# Side-chain edits in a minibinder against a PaREP1 family protein

The target was a PaREP1 family protein from the Sulfolobaceae, possibly just one domain of it. Its largely helical site combined nonpolar and aromatic side chains with charged neighbours.

Target sequence: MTRNKAKSLLINSVRRVKISLFYLESGFIDEARKEIQKSWREVISALLILNLYSIVEDNKDREIIHYSVPRSKIFSISKSLEDRGYKDLVKISSMYFSSLQELPKSEIKVLISALADEEIMHIKEWFSEIWDEKLDEMLNEVKIRR

Starting binder, 67 residues: MTKLERKIERLTAFVDKLAEEKKKGPVNAEETLATFKQMVVSGGLEHFLQDPAVQALRKRAEEILAQ

The binder's first helix lay against target Phe22, Tyr23 and Phe28, while its second crossed target Arg15 and Ile19. All structures and binding outcomes here were computed, and none was measured. Each candidate was made from and compared with the best design so far, called the reference. Edits always name binder residues.

## 1. Glu46Ala

Binder Glu46, in the third helix, had no persistent contact with the target. Its replacement by alanine was predicted to be strongly affinity-reducing, and the edit was discarded. No reliable binding arrangement emerged, a result the contacts did not explain.

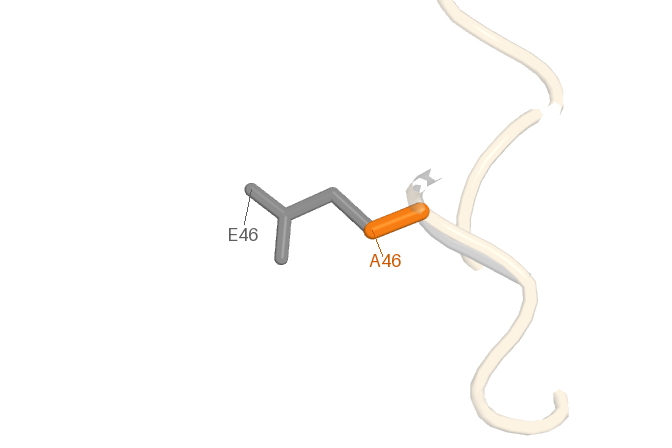
Glu46Ala laid onto the earlier pose, with the old side chain gray and the new one orange; target residues, blue in these close-ups, are too distant to appear. Here and below, any dashes link polar atoms that lie close in one sampled model; some don't hold up in repeat predictions, and the text doesn't count them.

## 2. Met39Ile

Binder Met39, in the second helix, rested against target Ile19, Phe22 and Tyr23. Met39Ile was a large predicted loss for binding and was not kept. The binder could no longer be placed with confidence. Isoleucine is also hydrophobic, but it is shorter and branches beside the backbone, so it may have fitted this patch poorly.

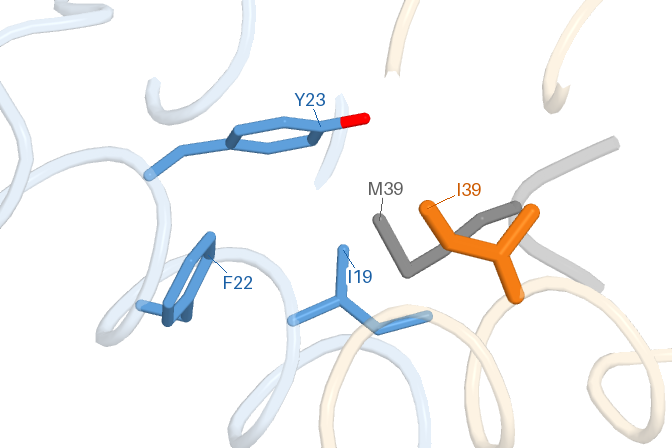
Met39Ile with target Ile19, Phe22 and Tyr23.

## 3. Met39Val

Valine was next placed where binder Met39 met target Ile19, Phe22 and Tyr23. Modelled binding fell far below the reference, which stood. The placement was again uncertain. Valine shares isoleucine's branching and is smaller still, suggesting that the position needed methionine's reach and flexibility.

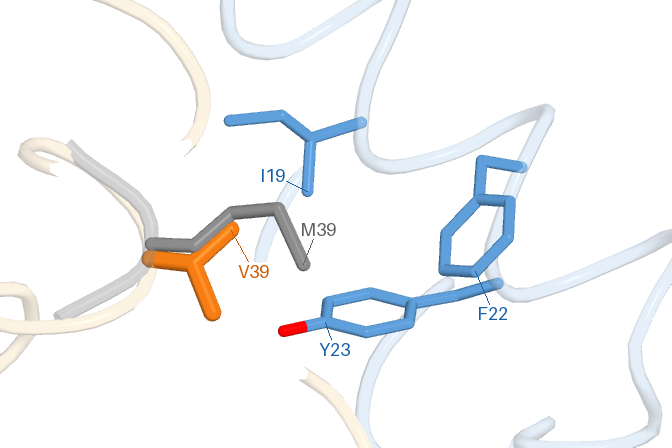
Met39Val laid onto the earlier pose, with target Ile19, Phe22 and Tyr23.

## 4. Glu31Tyr

Binder Glu31, in the second helix, formed a salt bridge with target Arg15 and touched target Met138. With tyrosine there, predicted affinity showed no real departure from the reference, which was retained. The binder, however, adopted a different pose, its Tyr31 meeting target Leu48, Tyr67, Lys73 and Ile77. The tie therefore said little about tyrosine at the original site.

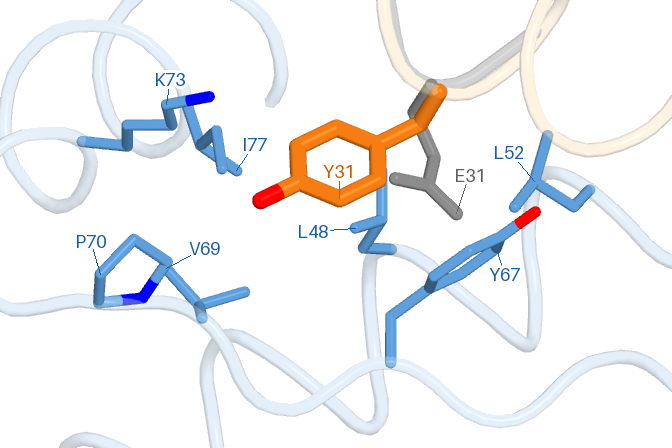
Glu31Tyr, the old binder laid onto the new pose, with target residues including Leu48, Tyr67, Lys73 and Ile77.

## 5. Glu9Ala/Arg10Met

In the first helix, binder Glu9 only grazed target Phe28. Binder Arg10 lay against target Tyr23 and Phe28 and formed a salt bridge with target Glu31. The paired edits tightened the predicted hold on the target, and this candidate became the reference.

Binder Ala9 now sat against target Phe28, and binder Met10 kept arginine's neighbours without the salt bridge. Binder Arg6 gained contact with target Phe28 and Glu31, and binder Glu21 paired with target Arg145. Nonpolar side chains plausibly suited the aromatic rings better, although neither edit could be credited alone.

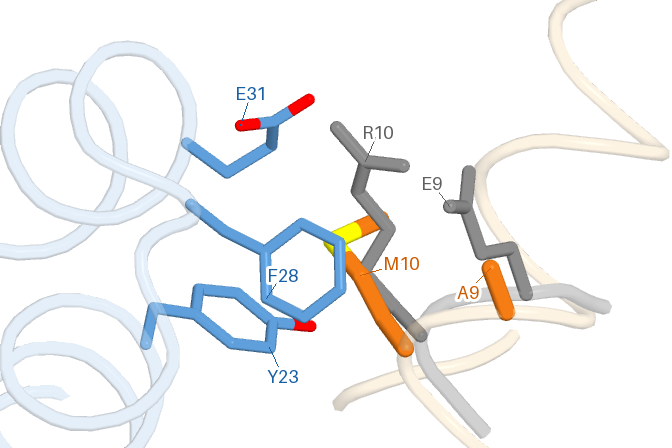
Glu9Ala/Arg10Met with target Tyr23, Phe28 and Glu31.

## 6. Met10Leu

Binder Met10 lay against target Tyr23, Phe28 and Glu31. With leucine in its place, binding was expected to decrease sharply, so methionine stayed. Leucine touched the same residues, leaving the loss unexplained by contacts alone. Methionine and the earlier arginine are both long and flexible, and a shorter, forked side chain may have fitted less well.

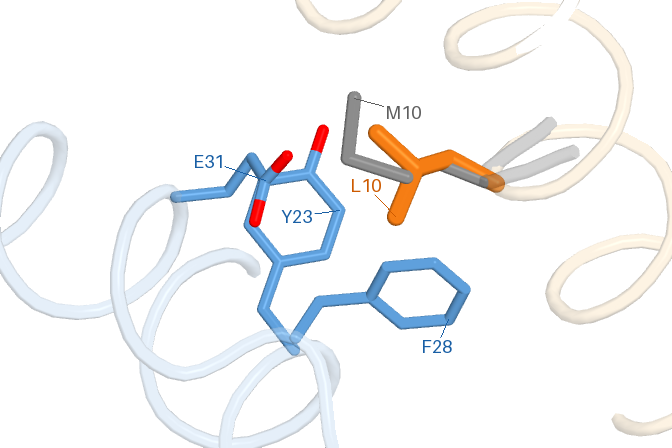
Met10Leu with target Tyr23, Phe28 and Glu31.

## 7. Thr35Phe

Binder Thr35, in the second helix, touched target Arg15, Lys18 and Ile19 and hydrogen-bonded to that lysine. Phenylalanine here was computed to be strongly affinity-reducing and was dropped. The ring kept those neighbours but could not make the hydrogen bond. Salt bridges from binder Glu21 to target Arg145 and from binder Glu31 to target Lys18 also vanished, suggesting that its bulk disturbed the surrounding polar contacts.

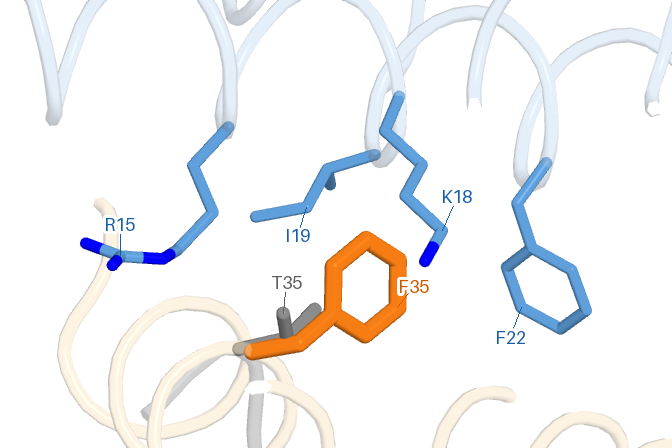
Thr35Phe with target Arg15, Lys18, Ile19 and Phe22.

## 8. Ala9Pro

Binder Ala9 sat against target Phe28. Ala9Pro was roughly binding-neutral in the prediction, and alanine was retained. Proline only skimmed the ring, and binder Arg6 lost its contacts with target Phe28 and Glu31, including a salt bridge to the latter. Since proline also tends to distort helices, the tie suggested some tolerance at this edge of the interface.

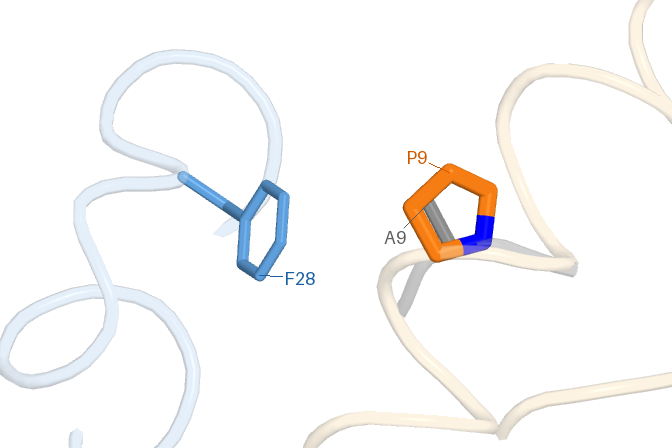
Ala9Pro with target Phe28.

## 9. Ala13Val/Thr35Trp

Binder Ala13, in the first helix, lightly brushed target Phe22 and Phe28. Binder Thr35 touched target Arg15 and Ile19 and hydrogen-bonded to target Lys18. Together the edits sent predicted binding far down, and neither was kept.

Binder Val13 met target Phe22, while binder Trp35 lay against target Lys18, Ile19 and Phe22. The hydrogen bond was lost, as was the salt bridge from binder Glu21 to target Arg145. The resemblance to Thr35Phe suggested crowding by the ring, though valine may have contributed.

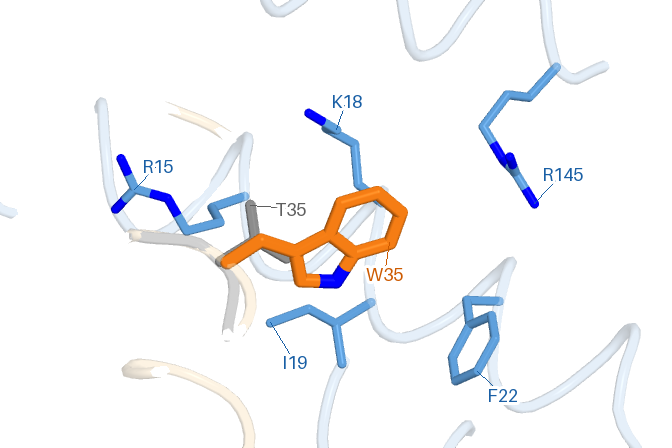
Thr35Trp with target Arg15, Lys18, Ile19, Phe22 and Arg145.

## 10. Ala34Thr/Ser42Asp

Binder Ala34, in the second helix, made only glancing contact with target Arg15. Binder Ser42, in the following loop, hydrogen-bonded to target Glu35 and Lys38. With both edits, computed affinity stayed close to the reference, which stood.

Binder Thr34 met target Arg15 more fully, and binder Glu21 added packing with target Arg145. Binder Asp42 formed salt bridges with target Arg16 and Lys38 but approached the negative target Glu35. Attraction and repulsion may have offset each other.

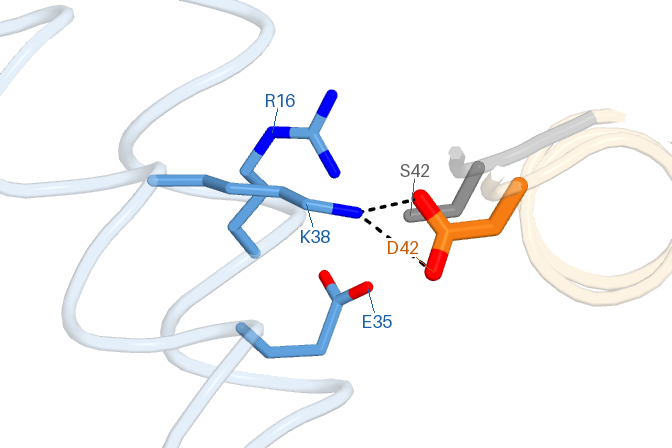
Ser42Asp with target Arg16, Glu35 and Lys38.

## 11. Glu31Asp

In the reference, binder Glu31 formed salt bridges with target Arg15 and Lys18 and touched target Met138. Shortening it to aspartate loosened the predicted hold, and the edit was set aside. The salt bridges survived, but the methionine contact disappeared and the carboxylate lay near target Glu141. Lost packing and like-charge repulsion were plausible causes.

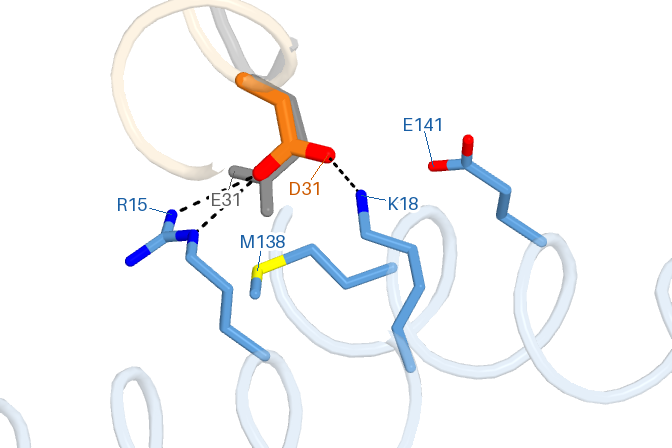
Glu31Asp with target Arg15, Lys18, Met138 and Glu141.

## 12. Glu31Leu/Thr35Glu

Binder Glu31 paired with target Arg15 and Lys18 beside target Met138, while binder Thr35 touched target Arg15, Lys18 and Ile19. After both edits, binding was expected to stay about level, and the reference was unchanged.

Binder Leu31 gave up the salt bridges but lay against target Glu137 and Met138. Binder Glu35 kept threonine's neighbours and paired with target Lys18, although close to target Glu141. Binder Asn28 gained a hydrogen bond to target Glu137, and binder Arg6 lost packing with target Glu31. The relocated acid may have compensated for the one removed.

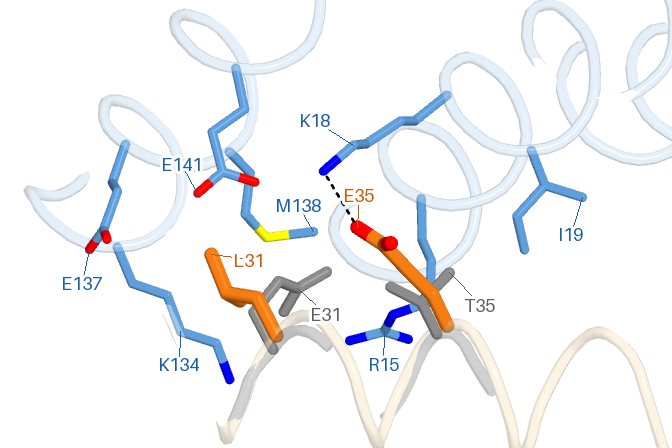
Glu31Leu/Thr35Glu with target residues including Arg15, Lys18, Ile19, Glu137, Met138 and Glu141.

## 13. Met10Arg/Met39Ile

Binder Met10 touched target Tyr23, Phe28 and Glu31, and binder Met39 touched target Ile19, Phe22 and Tyr23. The combination was predicted to be strongly affinity-reducing and was discarded. No dependable pose was found. Met39Ile alone had done the same when the binder still carried Arg10, making isoleucine the likelier cause.

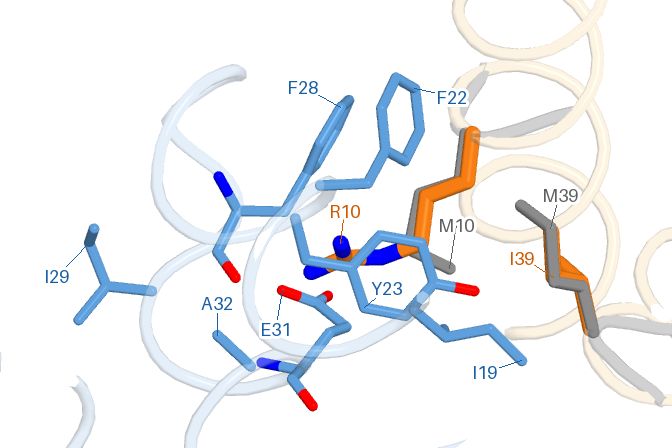
Met10Arg/Met39Ile laid onto the earlier pose, with target residues including Ile19, Phe22, Tyr23, Phe28 and Glu31.

## 14. Gln38Met

Binder Gln38, in the second helix, touched target Arg15 and Ile19 and hydrogen-bonded to that arginine. Gln38Met was a predicted gain for binding and became the new reference. Methionine gave up the hydrogen bond but lay against target Asn12, Arg15, Arg16 and Ile19. Arginine has a hydrocarbon stem beneath its charged tip, so this polar-looking patch probably offered useful nonpolar surface.

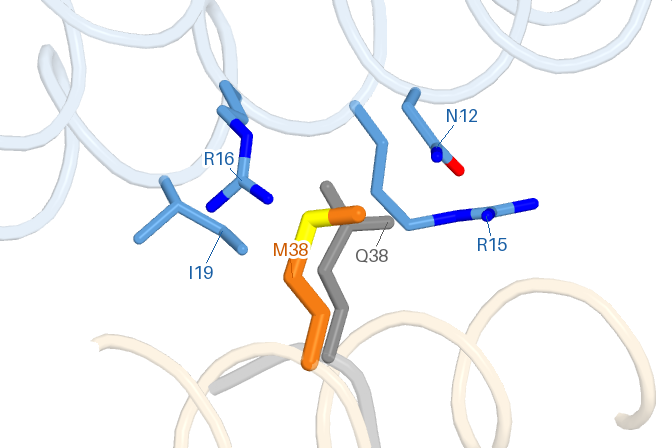
Gln38Met with target Asn12, Arg15, Arg16 and Ile19.

## 15. Arg6Phe/Ala13Val

Binder Arg6, in the first helix, lay against target Phe28 and formed a salt bridge with target Glu31. Binder Ala13 just reached target Phe22. Modelled binding dropped steeply with these edits, and neither was carried forward.

The pose shifted, bringing binder Phe6 against target Phe22, Tyr23, Ser26 and Phe28, while binder Val13 had no lasting contact. Binder Lys3 reached target Phe28 and Glu31, and binder Lys7 hydrogen-bonded to target Tyr23, but binder Met10 lost its contacts there. The new ring may have displaced the methionine, though the edits' effects could not be separated.

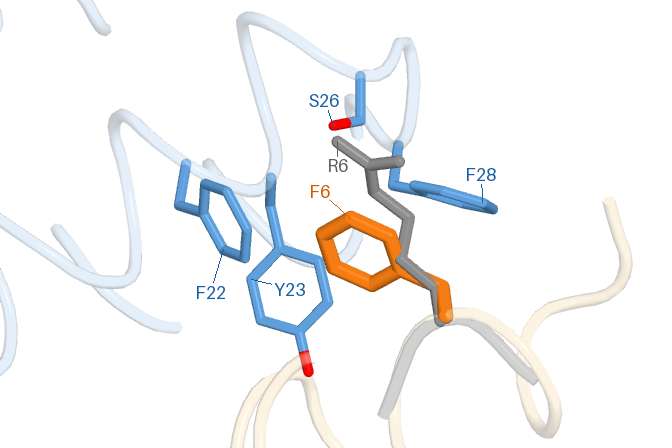
Arg6Phe, the old binder laid onto the new pose, with target Phe22, Tyr23, Ser26 and Phe28.

## 16. Ala13Val/Phe14Met

In the first helix, binder Ala13 grazed target Phe22 and binder Phe14 rested against it. Predicted affinity declined with this pair of edits, so the reference stood. Both new side chains touched target Phe22, but binder Glu31 lost its salt bridge with target Lys18. Either added bulk or the loss of ring-to-ring packing could have been responsible, since neither edit was tried alone.

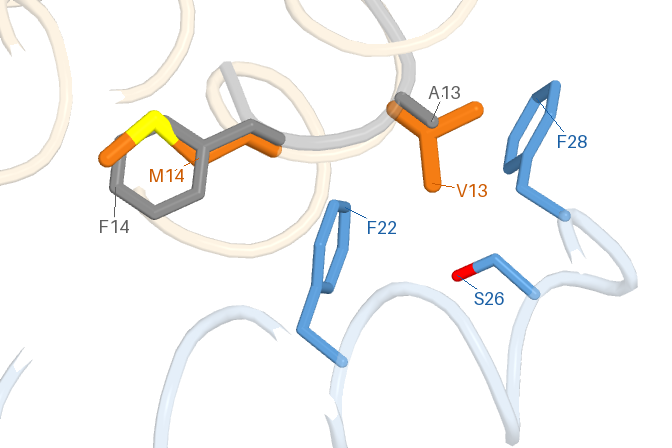
Ala13Val/Phe14Met with target Phe22, Ser26 and Phe28.

## 17. Arg6Asn

Binder Arg6 touched target Phe28 and paired with target Glu31. With asparagine, the predicted hold was neither clearly tighter nor looser, and arginine was retained. Binder Asn6 left the ring but hydrogen-bonded to target Glu31. Together with Ala9Pro, this suggested that the arginine's contacts were dispensable.

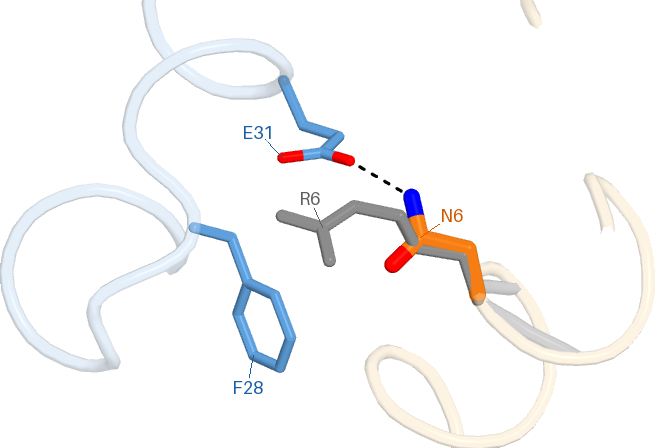
Arg6Asn with target Phe28 and Glu31.

## The final design

The best design was candidate 14, carrying Glu9Ala/Arg10Met/Gln38Met. Its interface was modelled with confidence, and it was predicted to bind far better than the starting binder.

Final sequence: MTKLERKIAMLTAFVDKLAEEKKKGPVNAEETLATFKMMVVSGGLEHFLQDPAVQALRKRAEEILAQ

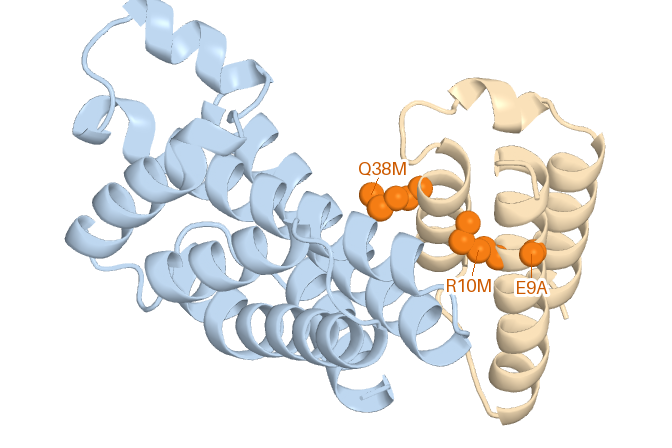
The whole final complex, with the target pale blue, the binder pale orange and side chains that differ from the start as orange spheres.

## What the target wanted from a binder

The predictions favored long, flexible, nonpolar side chains at the heart of the interface. Binder Met10 covered target Tyr23 and Phe28, binder Met39 met target Ile19, Phe22 and Tyr23, and binder Met38 spanned target Arg15, Arg16 and Ile19. Binder Ala9 and Phe14 accompanied them against the aromatic rings, though their separate contributions remained uncertain.

Beside this core, the predictions favored a polar partner for target Lys18, supplied by binder Glu31 and Thr35 or, about equally, by binder Glu35 alongside Leu31. Binder Glu21 paired with target Arg145, and binder Ser42 hydrogen-bonded to the oppositely charged target Glu35 and Lys38. Binder positions 6, 9, 34 and 42 tolerated some change.

The predictions disfavored leucine at binder position 10, isoleucine or valine at 39, aromatic rings at 35, aspartate at 31 and alanine at 46, despite that last position's lack of steady contact. Ala13Val, Arg6Phe and Phe14Met also warranted caution, although they appeared only in combinations.